Side-chain changes in a minibinder modelled against bis(5'-nucleosyl)-tetraphosphatase

The starting design is a 68-residue minibinder whose strands, long loop and helix all meet the target, the animal enzyme bis(5'-nucleosyl)-tetraphosphatase [asymmetrical]. All structures and outcomes here are computed, and no affinity has been measured.

Target sequence: MATSRAAGFIIYRRLKSVEYLLLQASYGSFHWTPPKGHVDPGEDDMTTAFRETFEESGLHKDLINVHSDMEFHLNYKAYGKSKTVVYWLAELTAKNAEIKLSDEHQAFKWVEYPEALNLSGFDDLKRLFTKCNEYLNSL

Starting binder sequence: QVIITTIVVDGEILTITIIYDEDTKTTIIITTDDKGNIKEVIQFSENGAPVPDLDMQDIKDLLKDNQQ

A model of the two together, with the target as the first chain:
Amino acid sequence: MATSRAAGFIIYRRLKSVEYLLLQASYGSFHWTPPKGHVDPGEDDMTTAFRETFEESGLHKDLINVHSDMEFHLNYKAYGKSKTVVYWLAELTAKNAEIKLSDEHQAFKWVEYPEALNLSGFDDLKRLFTKCNEYLNSL
Amino acid sequence: QVIITTIVVDGEILTITIIYDEDTKTTIIITTDDKGNIKEVIQFSENGAPVPDLDMQDIKDLLKDNQQ
């Protein structure tokens, strides 16, 4: 049975501090998440994460360095279907790259860790930001 | 449970699909036009708690599963 599966990146940049990219959905409850999207049939998660990041934020893969050892899986059930979202932590190396939203999002923000927690409405996503922030601070 | 109804707004016939999820205690309301294009999606919970993260493909799949 096909399960809903999405993949994306927890994108950060280093200015005076670490800032995370969050996109606001233009539909539903207008929730905030990192760039992510549905895994197409036959596509692997990493390819999906790069494709959806470009589609949703305009950030090309050449600007993104992935921390491949910082892979996270969120699993939940809603409306009778199981959903998995795979995220990797990734650095935006072009700190001033322009964000270009798709129609599926209405806003974006670059936020420090405390606001990333505040904007994230989901406990699982909050835990991912905490792990990422601890990792980045240990470097 | 699913409720499907129609309304007319400015001469356009719209289909309203209302789906309640017992597990998450959340409701999704999907408005489509007569060609099946999604015009609006509203999600909320009984107590204001965060609703599950659904992408647009998830919403299209819900329509397909519940409008047959």

Binder I19, D21, T26, I28, L54 and L62 gather around Y79, in a loop of the target. Binder V41 and Q43 lie along another target loop at Y27 and G28. The binder's own loop runs past target S29, H31 and F122, while binder D53, D55, D58 and D65 form salt bridges with target K36, K83 and K81. Each candidate is made from, and compared with, the best design so far, called the reference. All changes are in the binder.

Candidate 1. Q43Y, in strand 4, leaves predicted binding essentially unchanged. The glutamine rests against target G28, and the larger tyrosine also reaches S29 and Y79. Meanwhile, the salt bridge to target K81 passes from binder D65 to D61. The ring seems to be accommodated without net benefit, and the starting design remains the reference.

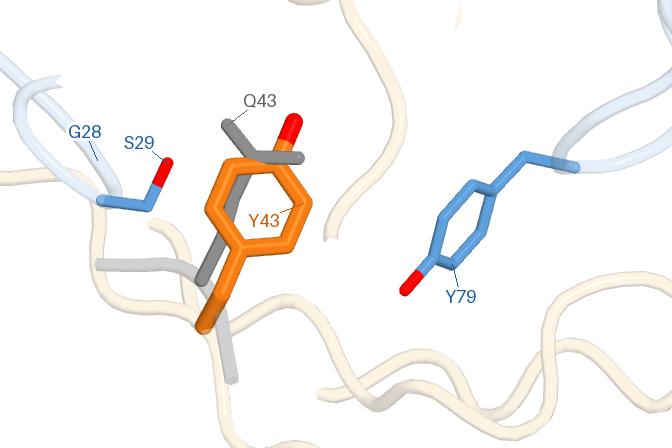
Q43Y with target G28, S29 and Y79; in the close-ups, the old side chain is gray, the new one orange and the target's residues blue. Each close-up shows one of several predicted models, with close polar atoms joined by dashes; some don't hold up in repeat predictions, and the text doesn't count them.

Candidate 2. With D58E, in the helix, predicted binding is reduced. Both acids hydrogen-bond to target S4, lie against K83 and form a salt bridge with it. Elsewhere, binder D23 gains a salt bridge to target K77, and T26 loses a backbone hydrogen bond to target Y79. The contacts at position 58 do not explain the decline, although the longer, more flexible glutamate may be harder to hold in place. D58 stays.

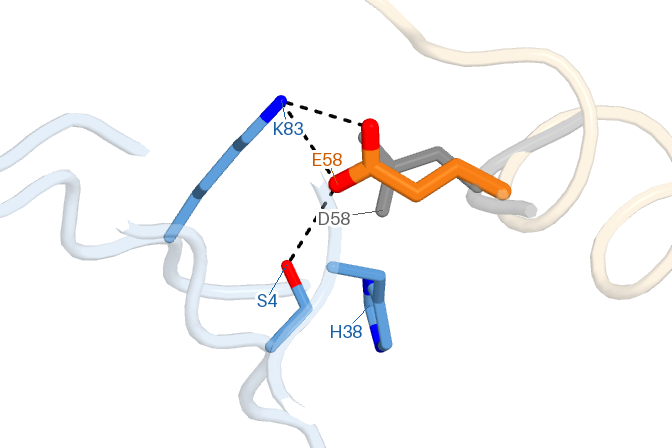
D58E with target S4, H38 and K83.

Candidate 3. V51P, in the long loop, improves predicted binding. Valine contacts only target S29, whereas proline also lies against H31, to which its backbone forms a hydrogen bond. Binder Q43 gains a hydrogen bond to target Y79, though T26 and D53 lose backbone bonds to target Y79 and K83, respectively. Proline restricts backbone rotation and plausibly holds the loop in a shape that suits H31. This design becomes the reference.

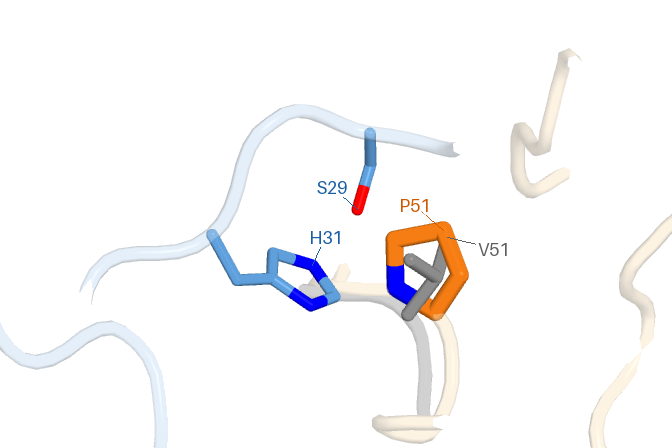
V51P with target S29 and H31.

Candidate 4. I28E+I42S+P51V+L54F, spanning strands 3 and 4 and the long loop, greatly reduces predicted binding. E28 retains the isoleucine's contacts with target Y79, but puts a charge beside the aromatic ring. S42, like I42, only grazes target G28. Restoring valine at 51 gives up the H31 contacts and loosens the fit against S29. F54 keeps the leucine's contacts with target Y27 and Y79 and adds A78. Strand 4 also loses its V41 contact with target Y27 and its Q43 hydrogen bonds to G28 and Y79. Undoing the proline probably contributes, but this candidate cannot apportion the loss, and none of its changes is kept.

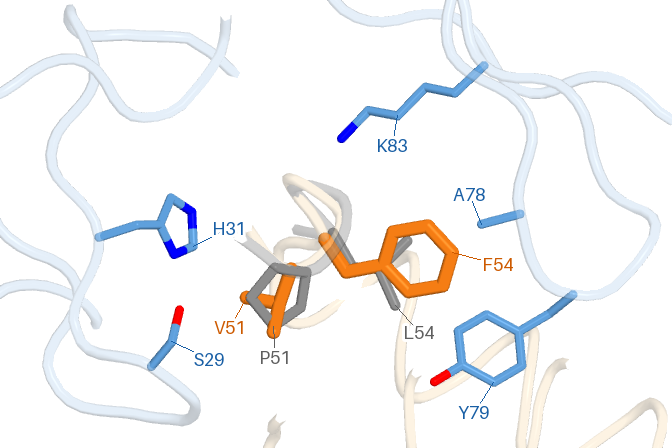
L54F and P51V with target S29, H31, A78, Y79 and K83.

Candidate 5. Predicted binding improves with T26S, in strand 3. The threonine hydrogen-bonds to target Y79, whereas serine, which lacks its methyl group, hardly reaches that residue. Binder Q43 exchanges its hydrogen bond to Y79 for a backbone bond to target S29. A gain despite less direct contact suggests that room beside Y79 matters more than a bond from this position. S26 joins P51 in the reference.

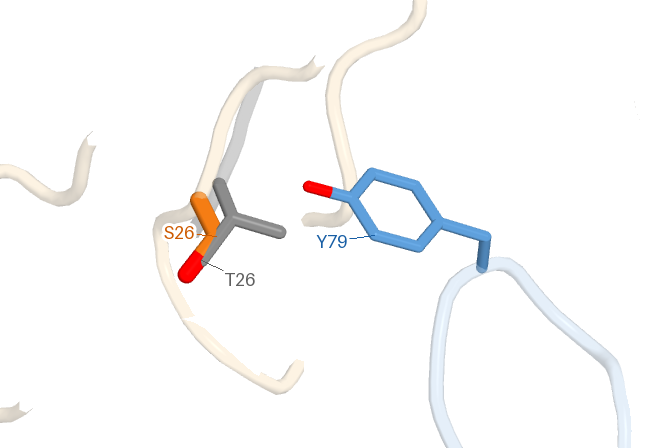
T26S with target Y79.

Candidate 6. The combination T5I+D23E+I28L+A49K improves predicted binding. Position 5, in strand 1, and position 49, in a loop, have no persistent target contact before or after. Loop residue 23 has none as aspartate, but as the longer glutamate it lies against target K77. In strand 3, L28 keeps a hydrophobic side chain against target Y79 while losing the backbone hydrogen bond made by I28. Binder Q43 now both touches Y79 and hydrogen-bonds to it. The fit around K77 and Y79 may be responsible, but no single change can be credited. All four enter the reference.

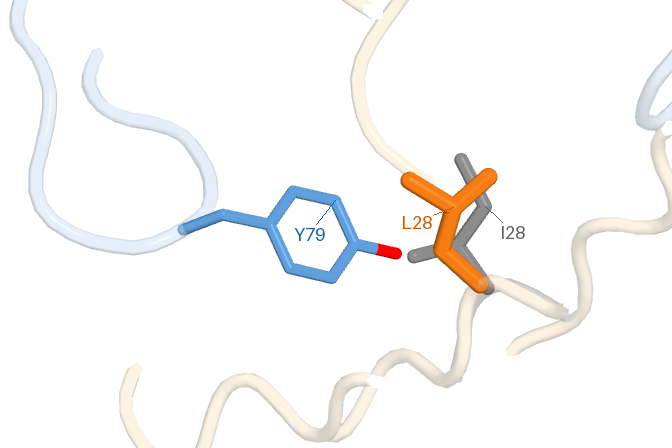
I28L with target Y79.

Candidate 7. V41F, in strand 4, reduces predicted binding. Both residues contact target Y27 and form a backbone-to-backbone hydrogen bond with G28, and the phenylalanine also presses against G28. Some contacts appear elsewhere, but the backbone bonds from binder Q43 to target S29 and from P51 to H31 disappear, as does the E23 contact with K77. The bulky ring may shift how the binder sits along this target loop. Valine is retained.

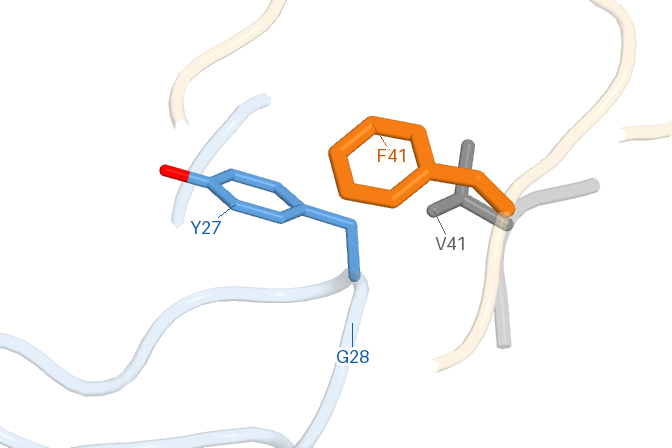
V41F with target Y27 and G28.

Candidate 8. Predicted binding is about the same after D21E, in strand 2. The aspartate lies against target Y79 and hydrogen-bonds to its backbone. Glutamate does likewise, and also contacts A78 and bonds to the G80 backbone, while binder E23 loses touch with target K77. Either acid appears able to accept hydrogen bonds from this loop. The reference keeps D21.

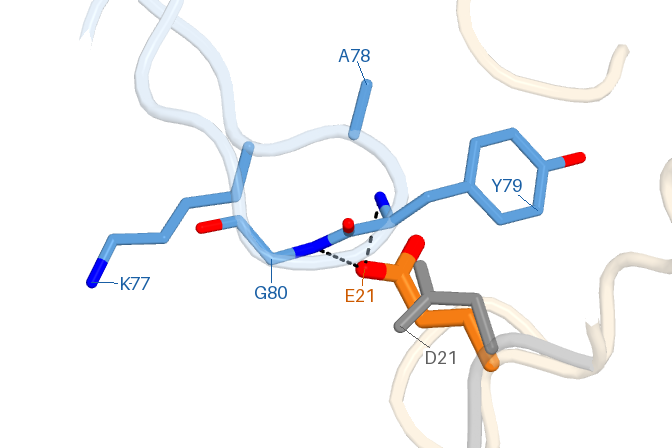
D21E with target K77, A78, Y79 and G80.

Candidate 9. For D58Y, in the helix, predicted binding is reduced. Tyrosine spreads over target S4, A78, K81 and K83 and hydrogen-bonds to the backbones of A78 and K81. It forfeits the aspartate's hydrogen bond to S4 and salt bridge with K83. Since glutamate also fared worse while keeping those bonds, the site appears to favor both negative charge and a short side chain. The change is dropped.

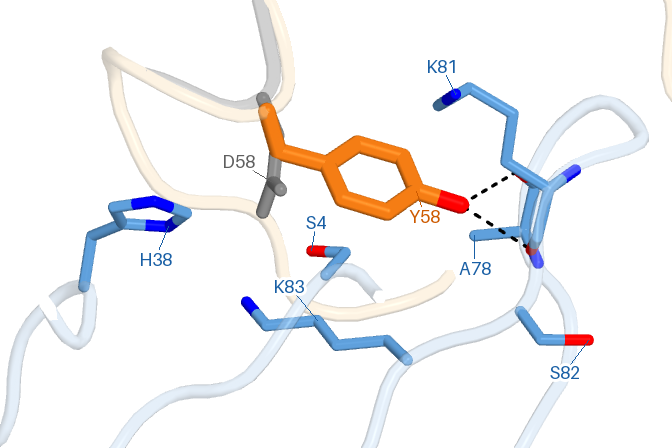
D58Y with target S4, H38, A78, K81, S82 and K83.

Candidate 10. L54F alone, in the long loop, reduces predicted binding. Leucine contacts target Y79 and makes a backbone hydrogen bond to Y27. Phenylalanine touches A78, Y79, K81 and K83, but the backbone bond to Y27 passes to binder M56. Hydrogen bonds from binder D53 to target H31 and from Q43 to S29 are lost, suggesting that the ring unsettles the loop. This change may therefore have contributed to the decline in candidate 4. L54 is retained.

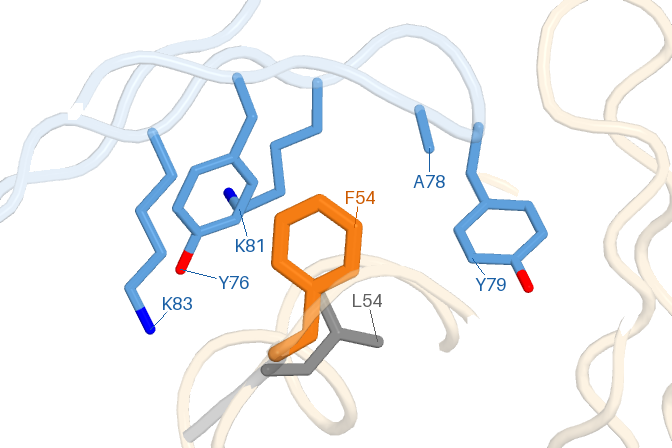
L54F with target Y76, A78, Y79, K81 and K83.

Candidate 11. D58E, now made in the current reference, again reduces predicted binding. The helix residue keeps its bonds to target S4 and K83 and fits more closely against S4. Binder D53 gains a backbone bond to target K83 but loses its hydrogen bond to H31, while P52 leaves target Y76 and Q43 loses its bond to S29. The same outcome in two backgrounds supports a preference for the shorter aspartate, which stays.

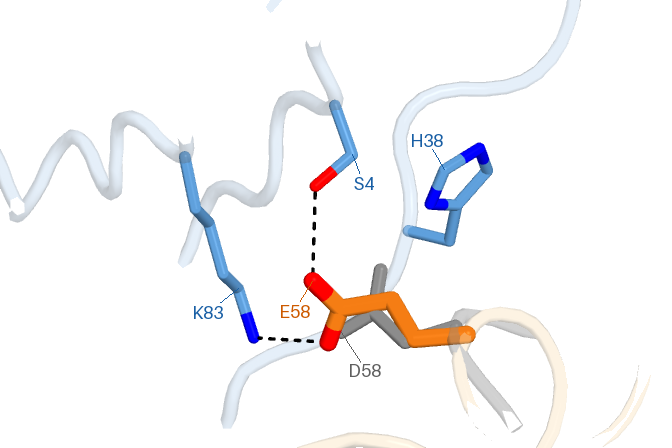
D58E with target S4, H38 and K83.

Candidate 12. I42T, in strand 4, makes no appreciable difference to predicted binding. Both side chains merely brush target G28, and the other contacts are undisturbed. This position seems to contribute little to the interface, and the reference is unaltered.

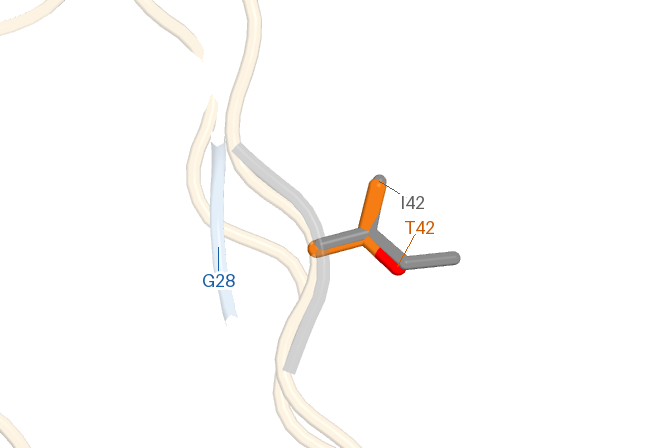
I42T with target G28.

Candidate 13. Predicted binding is sharply reduced by S26E, in strand 3. Glutamate lies against target Y79, which serine scarcely reaches. Binder T27 gains a backbone bond to Y79 and D61 a salt bridge to target K81, but Q43 no longer rests against Y79, nor E23 against K77. As the comparison of threonine with serine suggested, extra bulk here probably crowds Y79, and the charge may add to the cost. S26 stays.

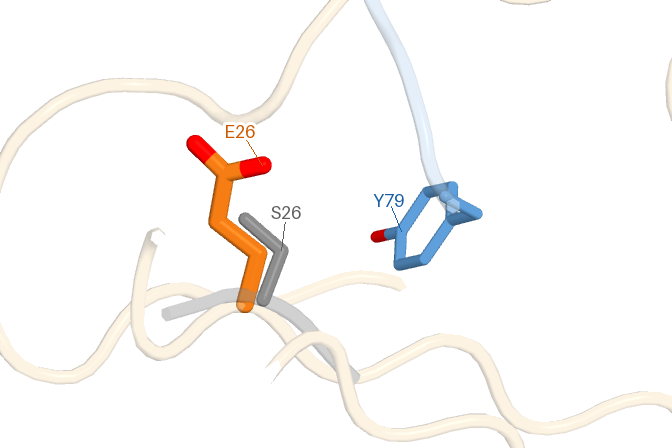
S26E with target Y79.

Candidate 14. With D65E, in the helix, predicted binding is effectively unchanged. Either acid forms the salt bridge with target K81, and nothing else is gained or lost. Unlike position 58, this site seems to tolerate the extra length. D65 remains in the reference.

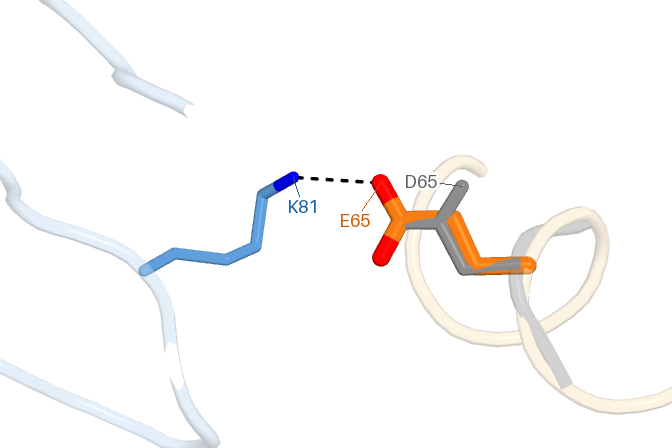
D65E with target K81.

Candidate 15. L28F, in strand 3, brings a large reduction in predicted binding. Phenylalanine contacts target Y79 as leucine does, but binder I19 and D21 lose their hold on that residue, including D21's hydrogen bond to its backbone. New contacts from binder E23 to target G80, T24 to Y79 and Q43 to G28 do not compensate. The ring probably displaces Y79 from its seat against strand 2. Leucine is kept.

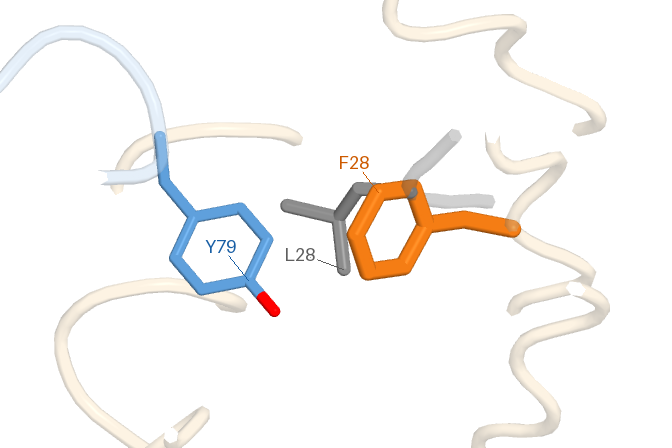
L28F with target Y79.

Candidate 16. S26R, in strand 3, strongly reduces predicted binding. Like glutamate, arginine fills the space that serine leaves beside target Y79, and binder T27 gains a backbone bond to that tyrosine. Binder E23, V41 and Q43 lose side-chain contact with target K77, Y27 and G28, respectively. Large losses with either charge suggest that size matters more than the sign of the charge. The change is not adopted.

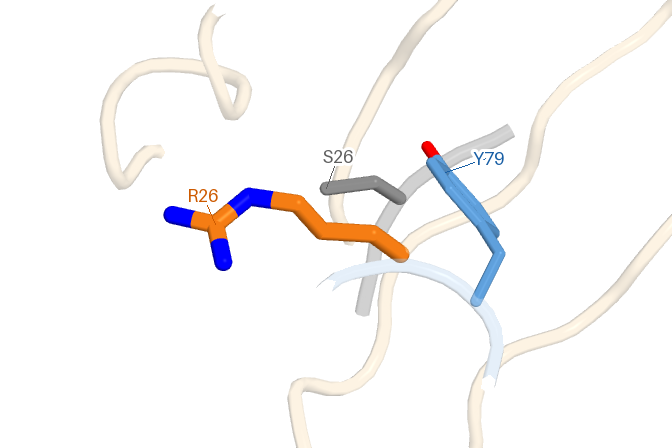
S26R with target Y79.

The best design overall is candidate 6, which carries T5I+D23E+T26S+I28L+A49K+V51P. Its interface is modelled with confidence, and its predicted binding is greatly improved over the start.

Final binder sequence: QVIIITIVVDGEILTITIIYDEETKSTLIITTDDKGNIKEVIQFSENGKPPPDLDMQDIKDLLKDNQQ

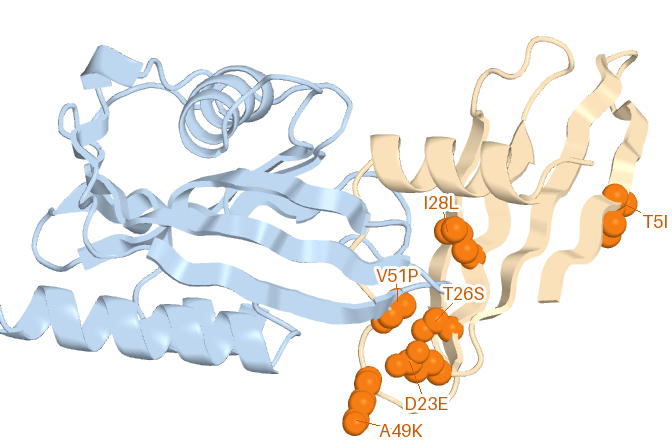
The whole final complex, with the target in pale blue, the binder in pale orange and side chains that differ from the start as orange spheres.

The predictions favor a binder that encloses target Y79 without crowding it. Aliphatic side chains at binder positions 19, 28, 54 and 62 line that site, an acid at 21 bonds to the tyrosine's backbone, and a small serine at 26 leaves room. Along target Y27 to H31, compact V41 and rigid P51 are preferred, with Q43 linking that loop to Y79. Acids at 53, 55, 58 and 65 meet target K36, K83 and K81. Position 58 favors aspartate, while 21 and 65 accept either acid; 53 and 55 were not varied. The modelled outcomes argue against long charged side chains at 26, phenylalanine at 28, 41 or 54, and glutamate or tyrosine at 58, even where the larger residue touches more of the target.